Engineer: The target is an ECF-subfamily RNA polymerase sigma-70 factor from Pedobacter, or possibly one domain of it: MSDQKDSDIALFHLIQLSDRTAFNELYHRHVQALFRYANGILNDRDAANDVLQEVFIWFWNNRAQIKATSIKSYLFVGVKFRIANYIRDGKLRDSVYLKIKDIQPGDLFYDHDELEVKELKEFIYGFIETLPDKCRHVFQLSRIEGLSHKEIAERLNISEKTVENQISIALKKLRQKMTKNPLLSILW

The starting design is a 65-residue minibinder: SMTEEERVESFRKLLEVRILVHIPAADTEEMVRRLFELKGQASRAQTIEELQQVMREAIAYLKSQ

A model of the two together, with the target as the first chain:
Amino acid sequence: MSDQKDSDIALFHLIQLSDRTAFNELYHRHVQALFRYANGILNDRDAANDVLQEVFIWFWNNRAQIKATSIKSYLFVGVKFRIANYIRDGKLRDSVYLKIKDIQPGDLFYDHDELEVKELKEFIYGFIETLPDKCRHVFQLSRIEGLSHKEIAERLNISEKTVENQISIALKKLRQKMTKNPLLSILW
Amino acid sequence: SMTEEERVESFRKLLEVRILVHIPAADTEEMVRRLFELKGQASRAQTIEELQQVMREAIAYLKSQ
Repeated sequence: MSDQKDSDIALFHLIQLSDRTAFNELYHRHVQALFRYANGILNDRDAANDVLQEVFIWFWNNRAQIKATSIKSYLFVGVKFRIANYIRDGKLRDSVYLKIKDIQPGDLFYDHDELEVKELKEFIYGFIETLPDKCRHVFQLSRIEGLSHKEIAERLNISEKTVENQISIALKKLRQKMTKNPLLSILW
Repeated sequence: SMTEEERVESFRKLLEVRILVHIPAADTEEMVRRLFELKGQASRAQTIEELQQVMREAIAYLKSQ
């Protein structure tokens, strides 16, 4: 709970009532950080501006259906979706391999991505802590320490088939959560 | 104001976590290995240009999966 989060939620409530002044305030509050994020990935100011425009138009048009606990994080997810679509659709121009000087060097440091990234990391890695002990240990060795199934089997003195089975169980549980959380479906 | 090294470190940390969060959901041992390799490349990168290249490679790889 922070002053920023409370203030955004109040604006969002007004936006759901079609208050354009509240929408403009929310836009101005977040546009710089969202731009730095998008341009840091795309390295193309025009593309970054197009992404932001699409995000805010979509946000306004869908304001009644949006359910979010953090509006800032929701906007960053929207930017990630649009960037992923931009890359998927092959819209990166060859001439956009811009020199590094076109990036605003300071923009990446003040990006509120750190809070969103922390929340995403805690969600995914917090899931690991909910696994049953045996399954959890196998999954940690694989996903945190990067051991192969053979190496895990040797470390824990179990069969590779048992390792495969425990990984499969963990993945099934994780995918149930990922299907319900659009933040994980972007992965960028 | 931020130094160039501070900007690089901030970008590196963000990129590392973005790659990291894909590792738990990876379908295969090979995907896990590649994502750890990409994360390692981000960790060793010294410039914004190097980090951008690692980011592009990570996005392309994940899109191919």

How does it sit?

Analyst: The structures and outcomes here are all computed predictions, not measurements. Residues numbered 80 and above are the target's; the lower ones are the binder's. Helix 1 lies along Val117, Leu120 and Ile124. The following loop meets Arg143 and Arg175, helix 2 reaches Gly146 and His149, and helices 1 and 3 flank Trp188.

Engineer: Ala25, in helix 1, touches Met178 and makes a backbone hydrogen bond to Arg175. Met55, in helix 3, rests on Trp188. How would you class Ala25Lys/Met55Lys: stronger binder, weaker binder or no change?

Analyst: A much weaker binder, by prediction, with no reliable pose. Both edits put charge against nonpolar groups, which may be the trouble, but either could be responsible.

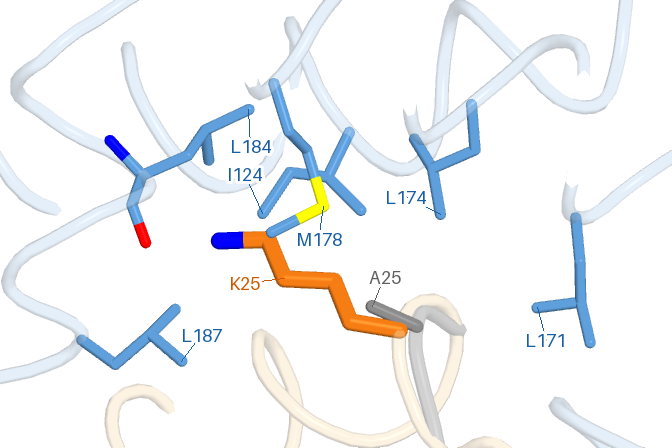
Ala25Lys overlaid on the parent's pose near Leu174, Met178 and Leu187, with the old side chain gray, the new one orange and target residues blue. Here and below, any dashes link polar atoms that lie close in one sampled model; the text counts only contacts that most of the models share.

Engineer: Ile59, in helix 3, contacts Ile87 and Trp188. Does Ile59Thr cost us any binding?

Analyst: Yes, a large loss is predicted, and the pose becomes uncertain. Threonine's hydroxyl probably suits this greasy contact poorly.

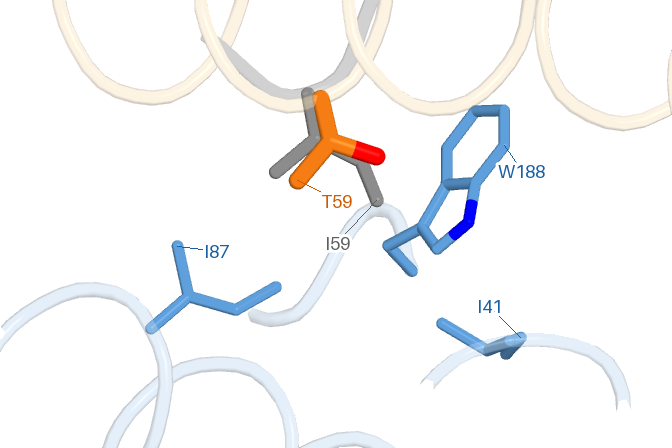
Ile59Thr overlaid on the parent's pose beside Ile87 and Trp188.

Engineer: Loop residue Asp27 forms a salt bridge with Arg175, while Phe36 in helix 2 covers Arg143, Ile144 and Gly146. Does Asp27Glu/Phe36Met improve or worsen binding?

Analyst: It worsens predicted binding. Charge and nonpolar character are both preserved, and with no dependable pose, the cause is unclear.

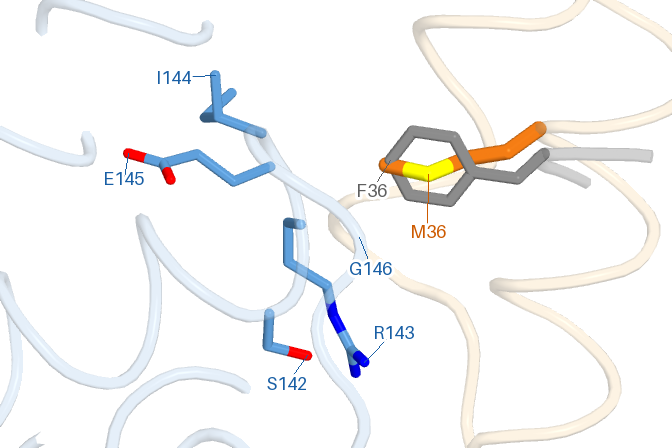
Phe36Met beside Arg143, Ile144 and Gly146.

Engineer: Pro24, late in helix 1, touches Ile124, Tyr125 and Phe139, and its backbone bonds to Arg143. Is Pro24Trp expected to enhance or reduce affinity?

Analyst: It is expected to enhance it, so this design becomes the parent. Tryptophan contacts Ile124, Phe127, Ile128, Phe139, Arg143 and Ile144, apparently filling a hydrophobic pocket that proline only partly occupies. The binder shifts: Leu20 trades Lys121 and Tyr125 for Ile124, and Arg18 gains a salt bridge with Glu116.

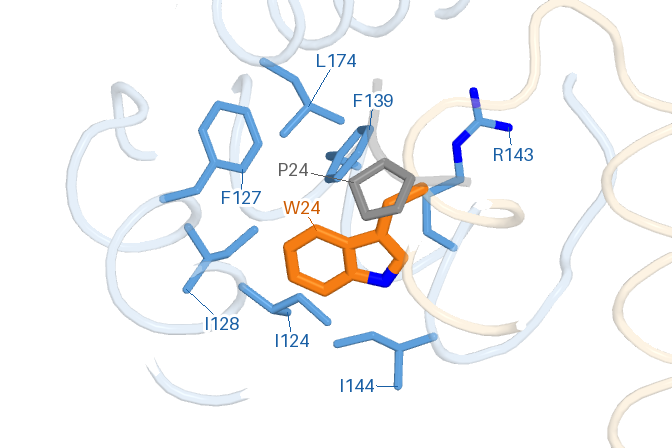
Pro24Trp among Ile124, Phe127, Ile128, Phe139 and Ile144.

Engineer: In helix 1, Phe11 touches Pro105 and Phe109. Arg18 has that salt bridge and leans on Trp188, but sits near the positive Lys80. With Phe11Trp/Arg18Phe, would binding get stronger?

Analyst: No, it is predicted to weaken. Trp11 keeps only Phe109, Phe18 moves to Phe81 and Ala84, and the binder shifts, pulling Leu14 off Asp113 and Glu116. Losing the salt bridge may outweigh relieving the repulsion, though Trp11 could contribute.

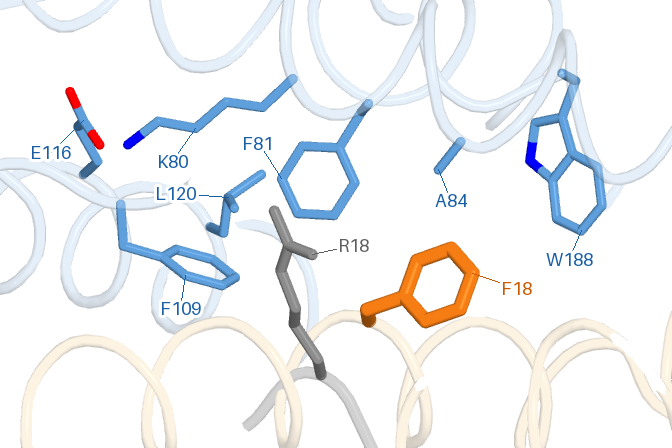
Arg18Phe near Lys80, Phe81, Ala84 and Glu116.

Engineer: In this parent, Ile59 touches just Trp188. What happens to affinity with Ile59Val?

Analyst: Computed affinity holds steady, and the parent stays. Valine still reaches Trp188. It is shaped like threonine, which suggests polarity was the earlier problem, although the parents differ.

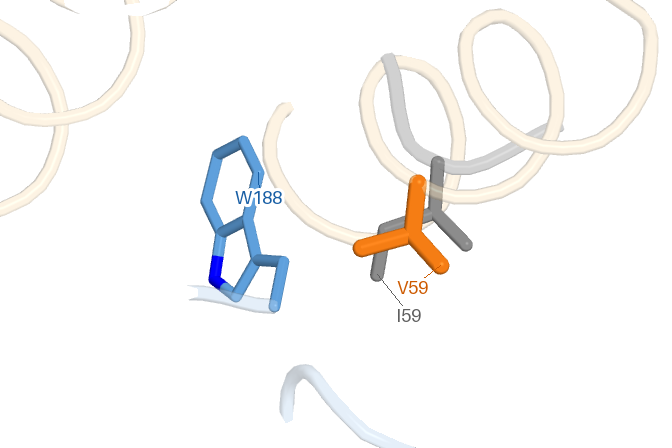
Ile59Val against Trp188.

Engineer: Ala58, in helix 3, also lies against Trp188. Is Ala58Glu a stronger binder, a weaker one or unchanged?

Analyst: Far weaker in the model. Glutamate finds no stable target contact, the Arg18 salt bridge goes, and Val17 leaves Val117. A longer, charged side chain probably cannot fit this close to the tryptophan ring.

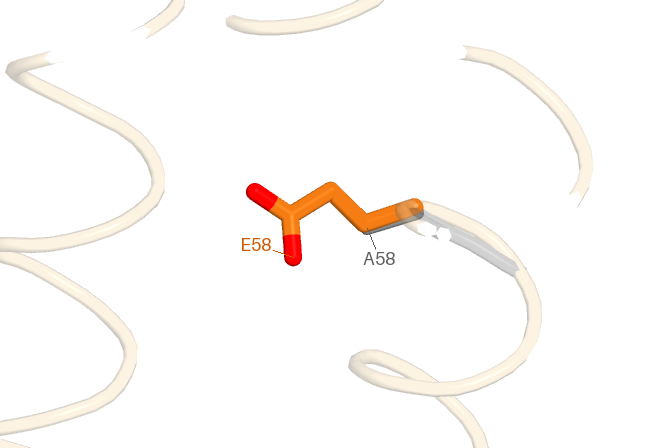
Ala58Glu, with the parent overlaid on the new pose and no target residue near enough to draw.

Engineer: Glu29, in helix 2, touches Ser148 and hydrogen-bonds to His149, backbone included. Leu62, in helix 3, now has no consistent contact. Do we lose binding with Glu29Asp/Leu62Ile?

Analyst: No, predicted binding holds, and we keep the parent. Aspartate retains the packing and the bond to His149's backbone but drops the other bond, while Ile62 reaches Trp188. These changes may be minor or may cancel.

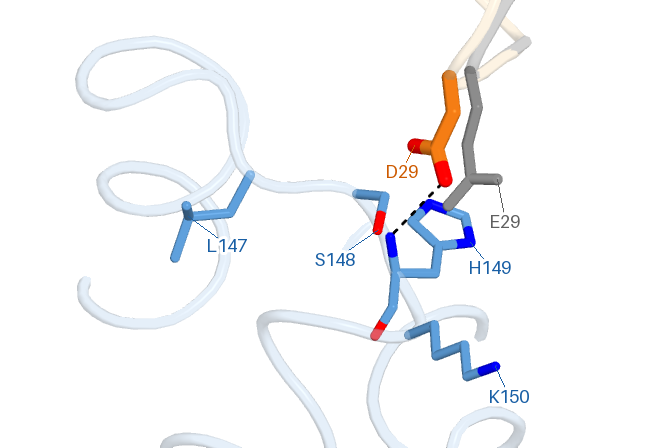
Glu29Asp beside Ser148 and His149.

Engineer: Ala26, in the loop, bonds to Arg143 through its backbone. Can you tell me whether Ala26Asp makes binding better or worse?

Analyst: Much worse, the prediction says, with no trustworthy pose. Nearby arginines might seem to invite an acid, but aspartate could disturb the loop geometry behind that bond.

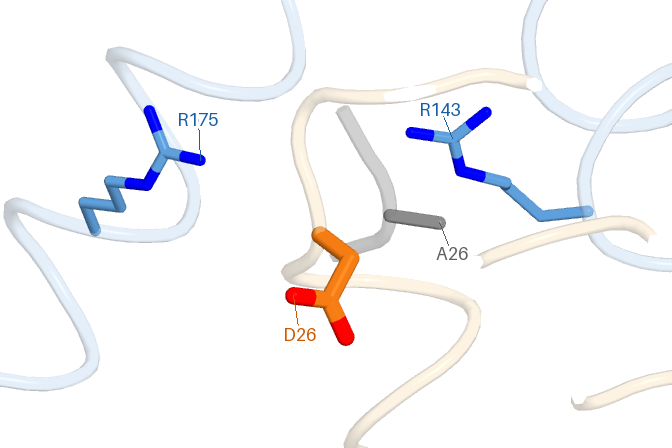
Ala26Asp near Arg143 and Arg175.

Engineer: Val17, in helix 1, sits on Val117 and Leu120, and Ile59 on Trp188. Should Val17Ile/Ile59Phe be affinity-enhancing or affinity-reducing?

Analyst: It is expected to be neither, so the parent stands. Ile17 contacts Leu120, Lys121 and Ile124, and Phe59 adds Ile87 to Trp188. These nonpolar replacements seem tolerated together, without net benefit.

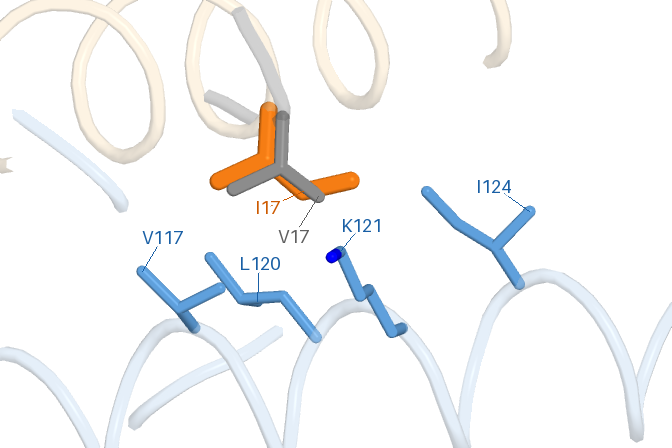
Val17Ile beside Val117, Leu120, Lys121 and Ile124.

Engineer: Back to Ala26, with its backbone bond to Arg143, and Ile59, on Trp188. Would the binder hold more tightly if it carried Ala26Arg/Ile59Gln?

Analyst: No, modelled binding weakens. Both contacts survive, so they don't explain it. Arginine near Arg143 may be repelled, or polar glutamine may suit Trp188 poorly.

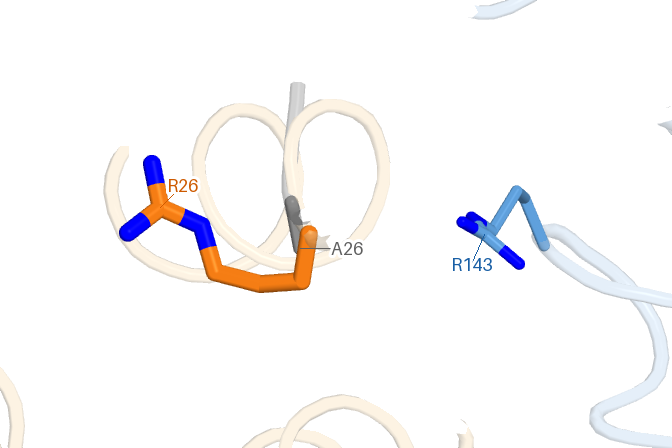
Ala26Arg next to Arg143.

Engineer: Leu14, in helix 1, spans Phe109, Asp113, Glu116 and Val117, and Ile59 meets Trp188. How does affinity respond to Leu14Phe/Ile59Ala?

Analyst: Predicted affinity falls. Phe14 keeps Phe109 and picks up Phe81, but abandons the helix carrying Glu116. Ala59 touches Arg88 and Trp188 with less nonpolar surface to offer. Either change might account for the decline.

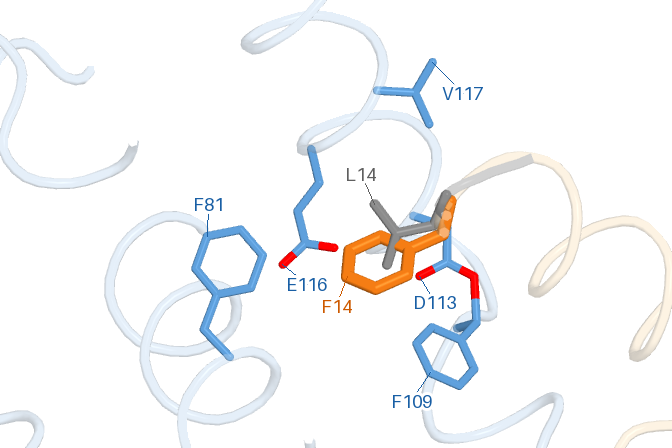
Leu14Phe near Phe81, Phe109, Glu116 and Val117, with the parent overlaid on the new pose.

Engineer: Again, Val17 rests on Val117 and Leu120. Which bin for Val17Phe: stronger, weaker or no change?

Analyst: A far weaker predicted binder. Phenylalanine touches Leu120, Lys121 and Ile124, just as isoleucine does, so the partners alone give no explanation. The ring may be too bulky between these helices.

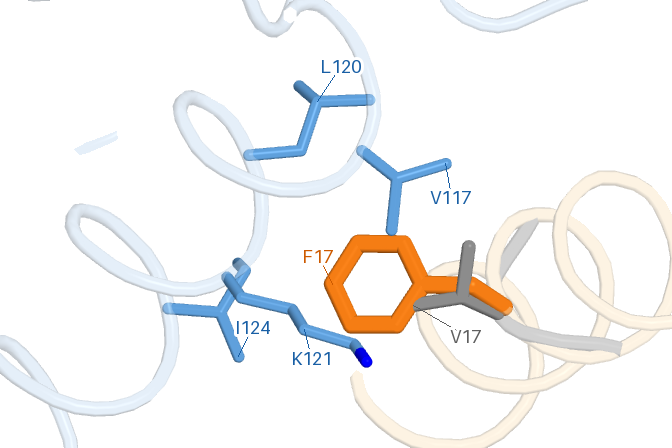
Val17Phe near Val117, Leu120, Lys121 and Ile124, with the parent overlaid on the new pose.

Engineer: His22, in helix 1, touches Trp188, and Phe36 lies over Arg143, Ile144 and Gly146. Is there a binding cost to His22Lys/Phe36Met?

Analyst: No, it gains predicted binding and becomes the parent. Lys22 stays on Trp188, Ile19 joins it, and Met36 keeps only Gly146. Better packing around the tryptophan may help, but neither edit can be credited alone.

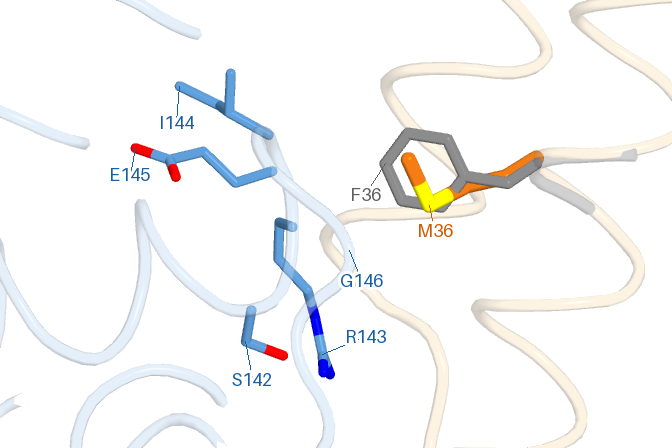
Phe36Met alongside Arg143, Ile144 and Gly146.

Engineer: Trp24 occupies the pocket around Phe127 and Phe139, with a backbone bond to Arg143, and Asp27 pairs with Arg175. Does Trp24Phe/Asp27Glu improve binding or worsen it?

Analyst: It improves computed binding, and both edits are kept. Phe24 has the same packing partners, without that backbone bond, and Glu27 preserves the salt bridge. A smaller ring or longer acid may fit more comfortably; the contacts don't settle it. Asp27Glu and Phe36Met fare worse together in the starting design, so their surroundings seem to matter.

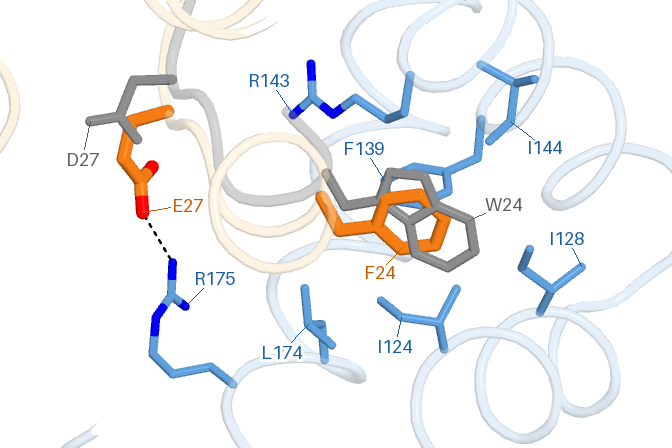
Trp24Phe/Asp27Glu with Ile124, Ile128, Phe139, Arg143 and Arg175.

Engineer: Which design is best overall?

Analyst: That one, with a confidently modelled interface and far better predicted binding than the start. It carries His22Lys/Pro24Phe/Asp27Glu/Phe36Met: SMTEEERVESFRKLLEVRILVKIFAAETEEMVRRLMELKGQASRAQTIEELQQVMREAIAYLKSQ

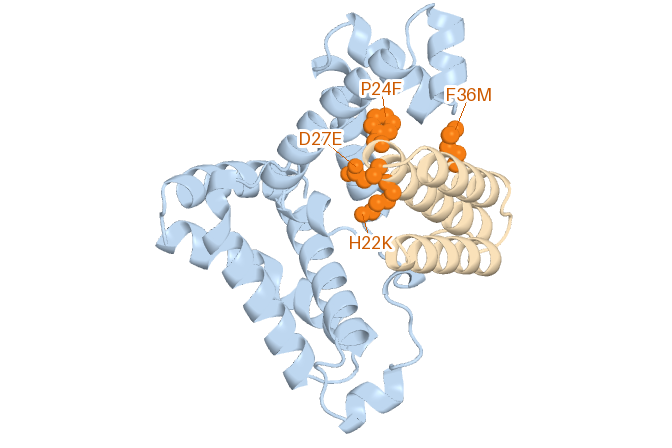
The final complex, with the target pale blue, the binder pale orange and side chains that differ from the start as orange spheres.

Engineer: What does this target want from a binder?

Analyst: The predictions favor an aromatic side chain at position 24, in the pocket lined by Ile124, Phe127, Ile128, Phe139 and Ile144. Along helix 1, the best design keeps medium-sized aliphatic residues at 14, 17 and 21, and Arg18 opposite Glu116. Around Trp188, the predictions favor alanine at 58 and a sizeable nonpolar residue at 59, with Met55 and Lys22's long chain alongside. The polar anchors are the Ala26 backbone at Arg143, an acid at 27 for Arg175, and an acid at 29 beside His149.

The clearest things to avoid are phenylalanine at 17, aspartate at 26, glutamate at 58 and threonine at 59. Lysines at 25 and 55 are also disfavored, at least together.